Side-chain swaps in a minibinder against a DUF86 domain-containing protein

A binder at this site had to cover exposed valine, methionine and isoleucine side chains while accommodating the acidic and basic groups around them. The mostly helical surface belonged to a DUF86 domain-containing protein from a Phycisphaerae bacterium. All structures and binding outcomes here were computational predictions, and none was measured experimentally.

Target sequence: MSPRSPLARLDDMLEAVEKILRYTAGMTSDQLQADAKTLDAVIMNFSVLGEAASAVPDGIQSRWPDIPWRVITDMRNVITHQYFKVSPEILWETIQTQAPPLAEQLRDLVRTLEGESP

Starting binder, 93 residues: MSESSKNVEEAVEELIEDGLAEEDGDYYIFKVDEKTAEYLRELGERVARAYPDERIEVEAEGDELAVRKPSNPIFLQLIFLIIMEVYEYKRRQ

Predicted starting complex, target first:
């Protein structure tokens, strides 16, 4: 009961990605760059995403090899541990091109695992 | 940072096993299509212009993208995005 289940960690990933998408919805790159509060919230959620990804068991990761589990984990280290060196340009491009398909993959993954629950 | 460089190497190795990347000296070569390679080259050029002191080197020839192995945090962020784009390209095949 105390240890978080693999499904809970995947839910953490999905929630983080959905927050990133929601917080930046309708923004331009310049608006994100100029909105320090939103930028900080996005960086926080990338940290949650990467930390949760690092805790997903290898057995689950191997079933969804198209999700770049290691890259997600390691991008967290660069983005959150060196936050004053985060490039808003790269972050915005990452959000626009990578967050939507990752959210879709995570939704499908979570649904699949929920169907396998005892 | 050395852990991040090691994990970039491991992520590229996974792409190499899938036939989507090669290692060539100081460069990684990503294999996608002409449209994706040109998009990523243009992205790299935009980032290089924004950070001229970081010596970002991204070149495209046909369906291949040559990326210098990253030596600084901005370039590391860029190569992680490029790797994610290659994974997305693979998924859509």
């Amino acid at each position: 009961m105390s240890p978080r289940s693999p499904l809970a960690r995947l839910d953490d990933m999905l929630e983080a990605v959905e927050k990133i998408l929601r917080y930046t919805a309708g923004m331009t790159s310049d608006q994100l760059q100029a909105d320090a509060k939103t930028l900080d919230a996005v960086i926080m959620n990338f940290s949650v995403l990467g930390e949760a990804a690092s805790a997903v068991p290898d057995g689950i990761q191997s079933r969804w090899p198209d999700i770049p589990w290691r890259v997600i984990t390691d991008m967290r280290n660069v983005i959150t541990h060196q936050y004053f060196k985060v490039s808003p340009e790269i972050l915005w491009e990452t959000i626009q091109t990578q967050a939507p398909p990752l959210a879709e993959q995570l939704r499908d993954l979570v649904r699949t695992l929920e169907g396998e629950s005892p | 940072m050395s852990e991040s460089s090691k994990n970039v190497e491991e992520a590229v190795e996974e792409l190499i096993e899938d036939g989507l990347a090669e290692e060539d000296g100081d460069y990684y070569i990503f294999k996608v299509d002409e449209k994706t390679a040109e998009y990523l080259r243009e992205l790299g050029e935009r980032v290089a212009r924004a950070y001229p002191d970081e010596r970002i080197e991204v070149e495209a020839e046909g369906d291949e993208l040559a990326v210098r192995k990253p030596s600084n945090p901005i370039f590391l962020q860029l190569i992680f995005l490029i790797i994610m784009e290659v994974y997305e390209y693979k998924r859509r095949q």

In the starting model, binder helix 3 lay across target Val71, Met75, Val78 and Ile90. Helix 1 faced target Arg70 and Asp74, and helix 2 faced target Ile90 and Glu93. Every swap was made in the binder, and each design was built from and compared with the incumbent, the best design up to that point.

Design 1. N7R, E10K and A11Q, all in helix 1, reduced predicted binding. Binder Arg7 formed a salt bridge with target Asp74, and binder Gln11 hydrogen-bonded to the same residue. However, binder Lys10 put a positive charge beside target Arg70, where glutamate had made a salt bridge. That repulsion probably outweighed the gains, and the starting binder remained the incumbent.

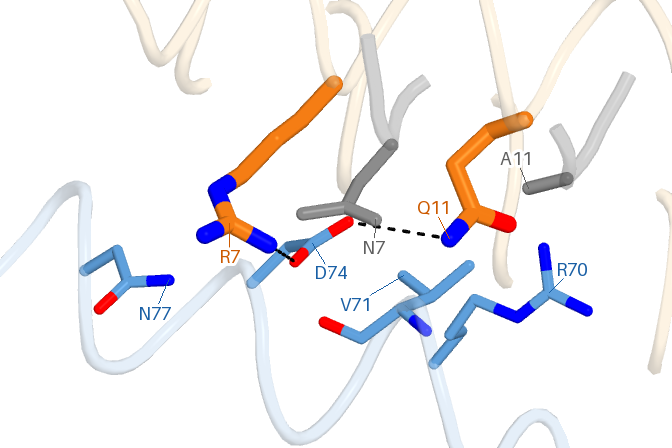
Swaps N7R and A11Q near target Arg70, Val71 and Asp74, with old side chains gray, new ones orange and target residues blue. Each close-up shows one of several predicted models, with close polar atoms joined by dashes; only those that persist from model to model count as bonds in the text.

Design 2. L43R in helix 2 and F80A in helix 3 were predicted to be very harmful. Binder Leu43 had rested against target Glu93, while binder Phe80 had covered target Val71, Asp74, Met75 and Val78. The variant could not be placed reliably and was dropped. Losing the ring's broad nonpolar contact was a plausible cause, although neither swap was tested alone.

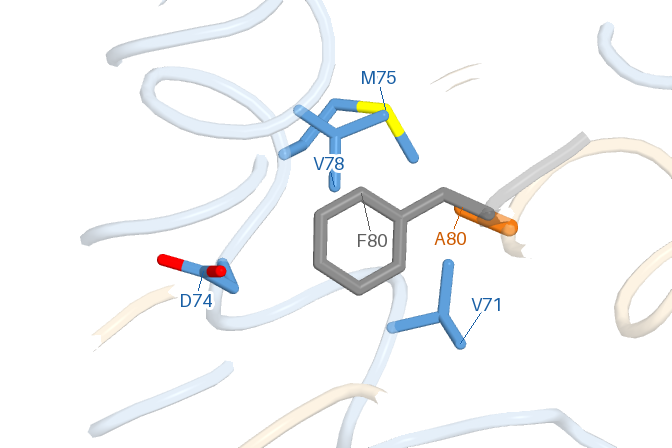
F80A with target Val71, Asp74, Met75 and Val78.

Design 3. The predicted effect of Y39L, L78I and R91Y was strongly negative. Binder Tyr39 in helix 2 had hydrogen-bonded to target Glu93, which leucine's side chain cannot do. In helix 3, binder Leu78 had grazed target Ile90, and binder Arg91 had met target Asp66 and Gln105. No dependable complex emerged to show which change mattered, and none was kept.

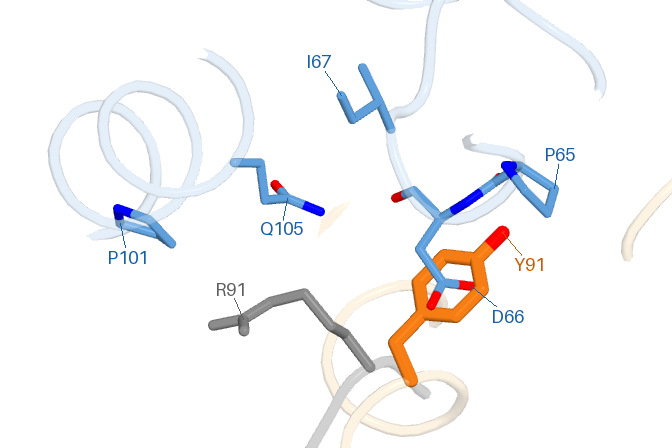
R91Y overlaid on the earlier design's pose, near target Asp66, Pro101 and Gln105.

Design 4. With E10Y and M84S, predicted binding was greatly reduced. Binder Glu10 had paired with target Arg70, and binder Met84 in helix 3 had lain among target Val71, Met75, Thr94 and Gln98. The variant had no well-defined bound position and was discarded. Removing both a complementary charge and a large hydrophobic side chain may have left too little to hold it.

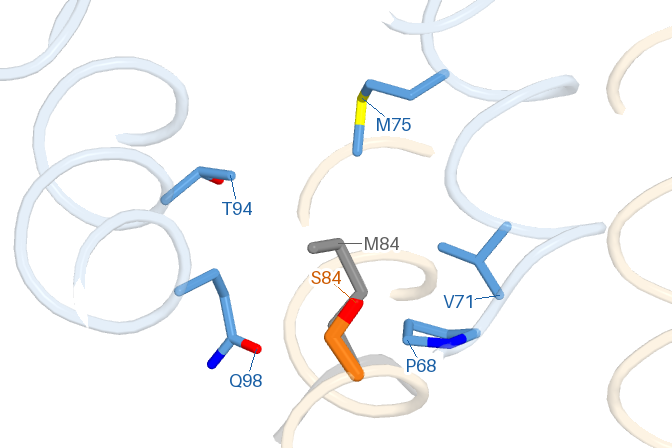
M84S among target Val71, Met75, Thr94 and Gln98.

Design 5. Y39R, R46K and L76H improved predicted binding. Binder Arg39 formed a salt bridge with target Glu93 in place of tyrosine's hydrogen bond, while binder position 46 gave up its own bridge to that glutamate. Binder His76 in helix 3 only brushed target Val78, as leucine had. Position 39 may have been the better place for the charge pair, but its share was not isolated. All three swaps entered the incumbent.

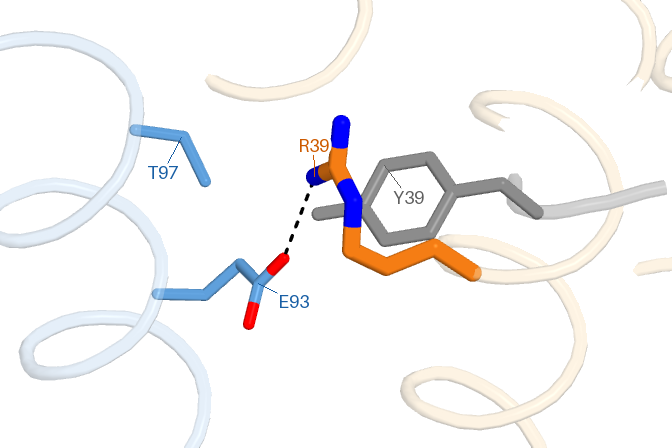
Y39R beside target Glu93 and Thr97.

Design 6. E14R, L43V and A50Y had a strongly negative predicted effect. Binder Arg14 in helix 1 turned a salt bridge with target Arg70 into a meeting of like charges. In helix 2, the shorter binder Val43 still reached target Glu93 but not Glu89, and binder Tyr50 found no lasting partner. As in design 1, repulsion was a likely contributor. The incumbent stood.

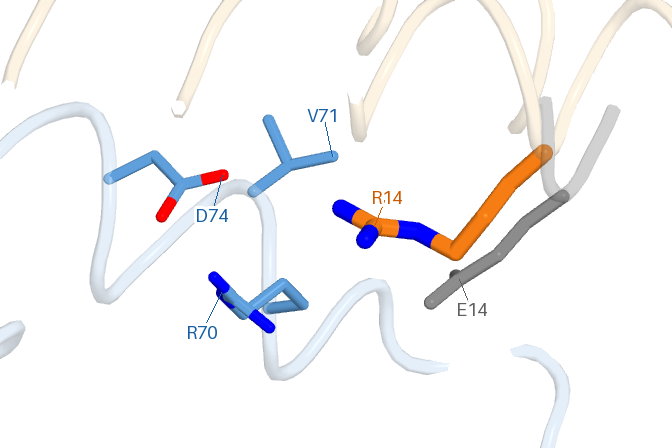
E14R near target Arg70, Val71 and Asp74.

Design 7. A11H, P73A and M84L were together predicted to be helpful. Where alanine had scarcely reached the target, binder His11 lay against target Arg70 and Val71 and hydrogen-bonded to target Asp74. In helix 3, binder Ala73 met target Gln82, and binder Leu84 kept contact with target Val71 and Gln98 but not Met75. Filling the space at position 11 with a polar ring offered one explanation. All three swaps were carried forward.

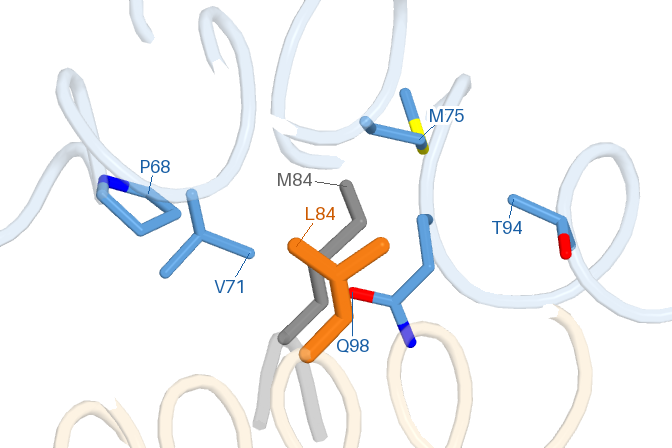
M84L with target Pro68, Val71, Met75 and Gln98.

Design 8. Predicted binding was sharply reduced by L43M, V47I and L81A. Binder Leu81 in helix 3 had nestled against target Ile90, Glu93 and Thr94, whereas alanine hardly reached the surface. Contact with target Glu89 passed from binder position 43 to Ile47, and binder Arg39 lost its salt bridge. A gap left at position 81 probably loosened the interface, and the swaps were rejected.

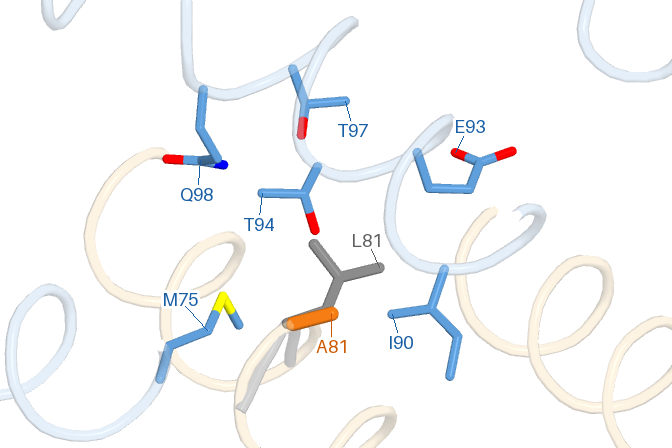
L81A facing target Met75, Ile90, Glu93 and Thr94.

Design 9. L43Q, L78W and R91Y were predicted to be severely harmful. In the incumbent, binder Leu43 touched target Glu89 and Glu93, binder Leu78 touched target Ile90, and binder Arg91 touched target Asp66. The variant's placement was too uncertain to interpret. Added polarity, excess bulk or lost charge could each have contributed, and the incumbent was retained.

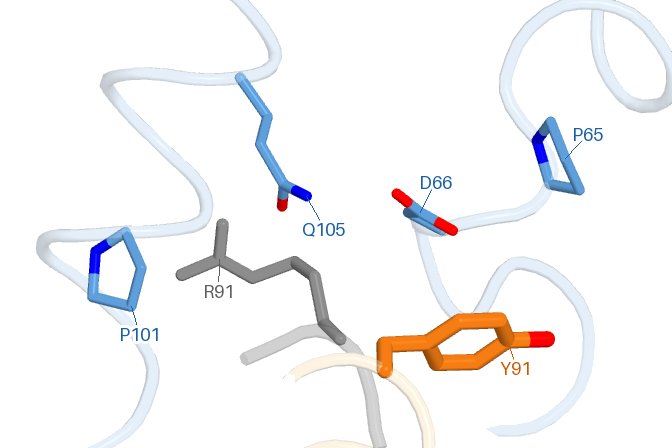
R91Y near target Pro65, Asp66, Pro101 and Gln105.

Design 10. E14D and E88T left predicted binding essentially unchanged. Binder Asp14 preserved the salt bridge with target Arg70, suggesting that charge mattered more there than length. In helix 3, binder Thr88 exchanged glutamate's contact with target Pro101 for a hydrogen bond to target Gln98. Neither swap was adopted.

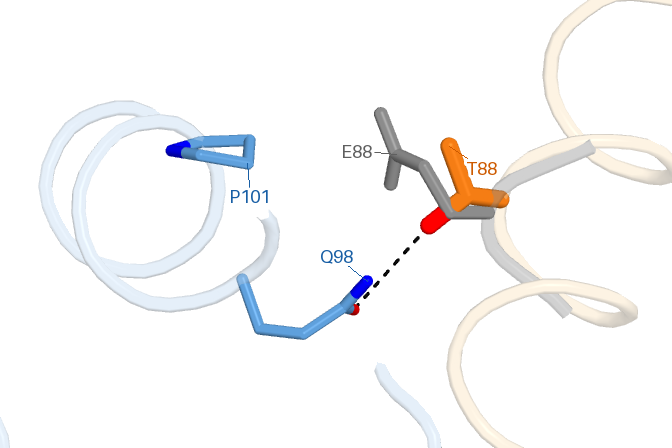
E88T beside target Gln98 and Pro101.

Design 11. For S4E and N7R in helix 1, the predicted effect was positive. Binder Glu4 settled against target Val78, which serine had only skimmed, and binder Arg7 contacted target Asp74, as asparagine had. The longer side chains may have extended the interface, although no new salt bridge appeared. Both joined the incumbent, and the result made N7R a less likely cause of the decline in design 1.

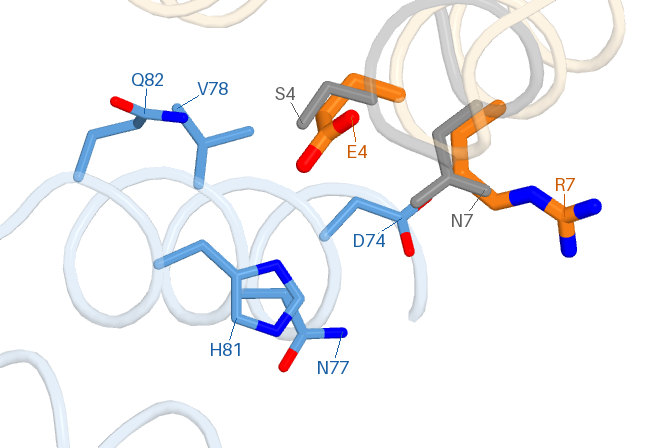
S4E and N7R near target Asp74, Asn77, Val78 and His81.

Design 12. R7N, R39Y and K46R, each restoring a starting residue, reduced predicted binding. Binder Asn7 still touched target Asp74. Binder Tyr39 returned to a hydrogen bond with target Glu93, and binder Arg46 made salt bridges with target Glu89 and Glu93. Meanwhile, binder Leu78 and Leu81 lost target Ile90, and binder Ile83 lost target Val71. The new bridges apparently did not compensate for the lost bridge and nonpolar contacts, so the incumbent stayed.

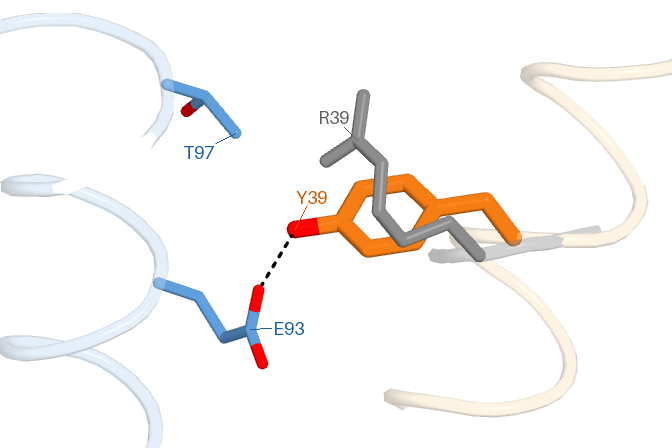
R39Y beside target Glu93 and Thr97.

Design 13. I79A and F80L in helix 3 were predicted to be harmless, with no clear gain. Binder position 79 had no persistent target contact in either form. Binder Leu80 covered target Asp74, Met75 and Val78 as phenylalanine had, suggesting that a sizeable nonpolar side chain sufficed without an aromatic ring. The swaps were not kept.

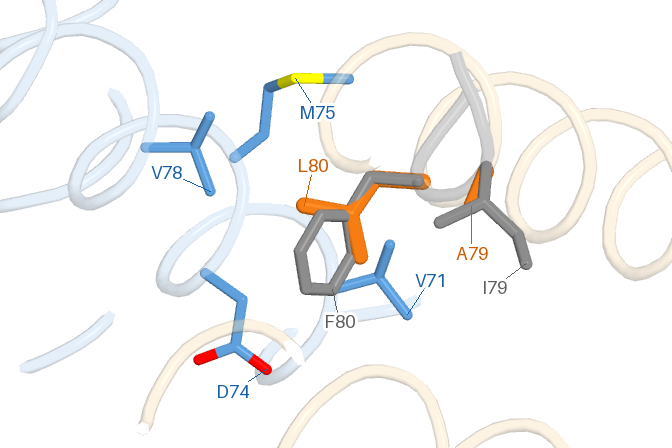
F80L and I79A with target Val71, Asp74, Met75 and Val78.

Design 14. After A50K and E54D, predicted binding was about the same. Binder Lys50 in helix 2 gained a salt bridge with target Glu89, binder Asp54 in a loop grazed target Lys85, and binder Tyr51 lost contact with target Ser87. A peripheral charge pair competes with water, which may explain the lack of benefit. The incumbent was unchanged.

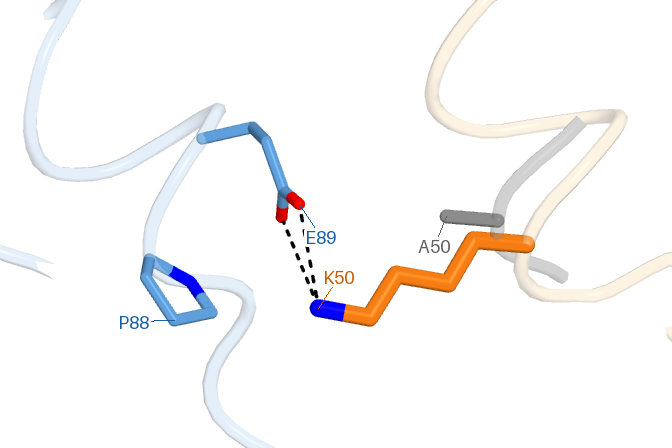
A50K near target Pro88 and Glu89.

Design 15. The helix 3 swaps I74V and F80R had a negative predicted effect. Binder Val74 only skimmed target Lys85, against which isoleucine had rested. Binder Arg80 made glancing contacts in place of phenylalanine's cover of target Asp74, Met75 and Val78. A charged group probably suited this largely nonpolar patch poorly, even with an aspartate nearby. Both swaps were dropped.

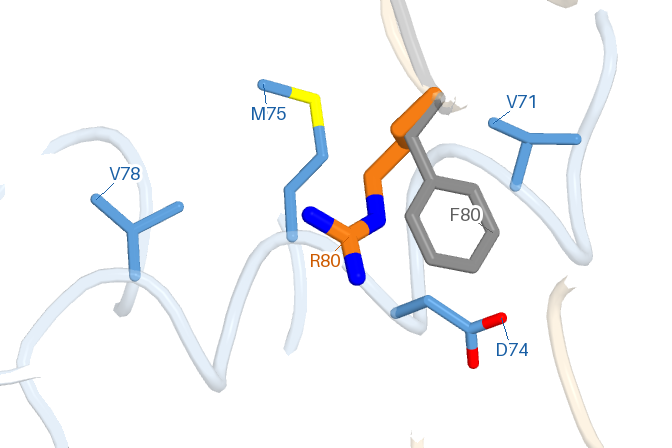
F80R facing target Val71, Asp74, Met75 and Val78.

Design 16. K6R, D18K and E85T were predicted to be neutral. Binder positions 6 and 18 in helix 1 made no sustained target contact before or after. In helix 3, binder Thr85 kept a hydrogen bond to target Gln98, lost one to target Thr97, and removed a negative charge near target Glu93. Loss and relief may have cancelled, and the incumbent remained.

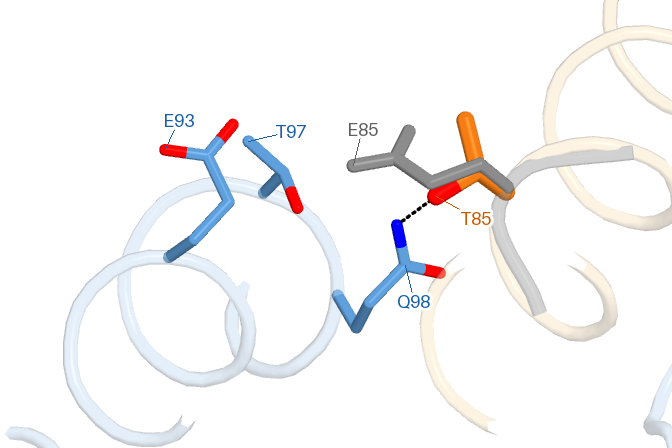
E85T with target Glu93, Thr97 and Gln98.

Design 17. H11M, Q77Y and R91H greatly reduced predicted binding. Binder Gln77 in helix 3 had hydrogen-bonded to the backbone of target Lys85 and Ser87, an arrangement that tyrosine was unlikely to reproduce. Binder His11 had bonded to target Asp74, and binder Arg91 had touched target Asp66. With no trustworthy model of the complex, the cause stayed unresolved, and the variant was discarded.

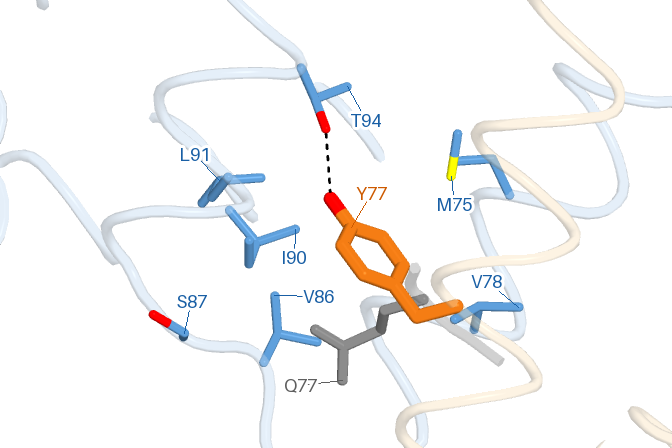
Q77Y among target Val78, Val86, Ser87 and Ile90.

Design 18. A73S, Q77W and L78Q in helix 3 were predicted to be harmful. Binder Trp77 reached a hydrophobic cluster including target Phe46, Met75, Ile79 and Leu91 and hydrogen-bonded to target Thr94, but gave up glutamine's backbone bonds. Binder Ser73 lost target Gln82, while binder Gln78 put a polar group against target Ile90. The added burial apparently did not repay these costs, and no swap was retained.

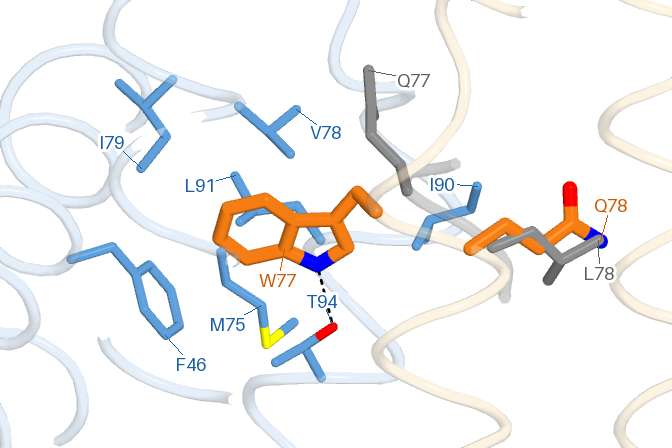
Q77W and L78Q near target Phe46, Met75, Ile79, Ile90 and Thr94.

The best design overall was design 11, which carried S4E, N7R, A11H, Y39R, R46K, P73A, L76H and M84L. Its predicted binding was greatly improved over the start, and its interface was modelled with confidence.

Final binder: MSEESKRVEEHVEELIEDGLAEEDGDYYIFKVDEKTAERLRELGEKVARAYPDERIEVEAEGDELAVRKPSNAIFHQLIFLIILEVYEYKRRQ

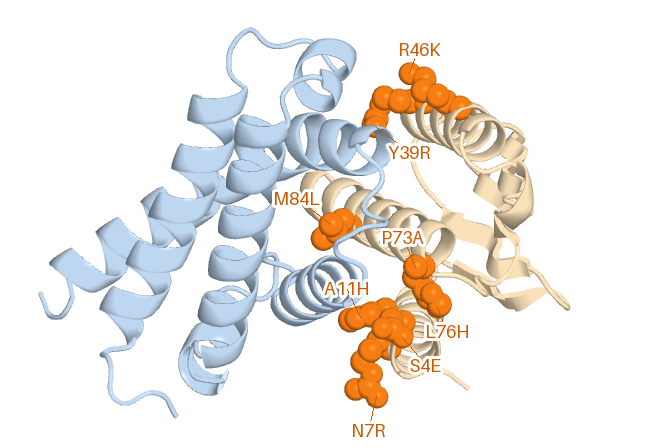
The final complex, with the target pale blue, the binder pale orange and side chains that differ from the start as orange spheres.

At the centre of the site, the predictions favored substantial nonpolar side chains on binder helix 3: phenylalanine or leucine at 80 over target Met75 and Val78, leucine at 81 against target Ile90, and leucine or methionine at 84 against target Val71. Beside these, they favored binder Gln77, whose amide bonded to the backbone of a target loop.

On the flanks, they favored complementary polar groups: acids at binder positions 10 and 14 for target Arg70, binder Arg7 and His11 near target Asp74, and binder Arg39 for target Glu93. Binder Leu43 and Arg91 also appeared worth keeping, since every design that replaced either had much poorer predicted binding.

The predictions disfavored positive charges facing target Arg70, very small residues at binder positions 80, 81 and 84, arginine at 80, and aromatic rings at 77. Because swaps were always made in groups, each preference was an inference from the combined results and contacts.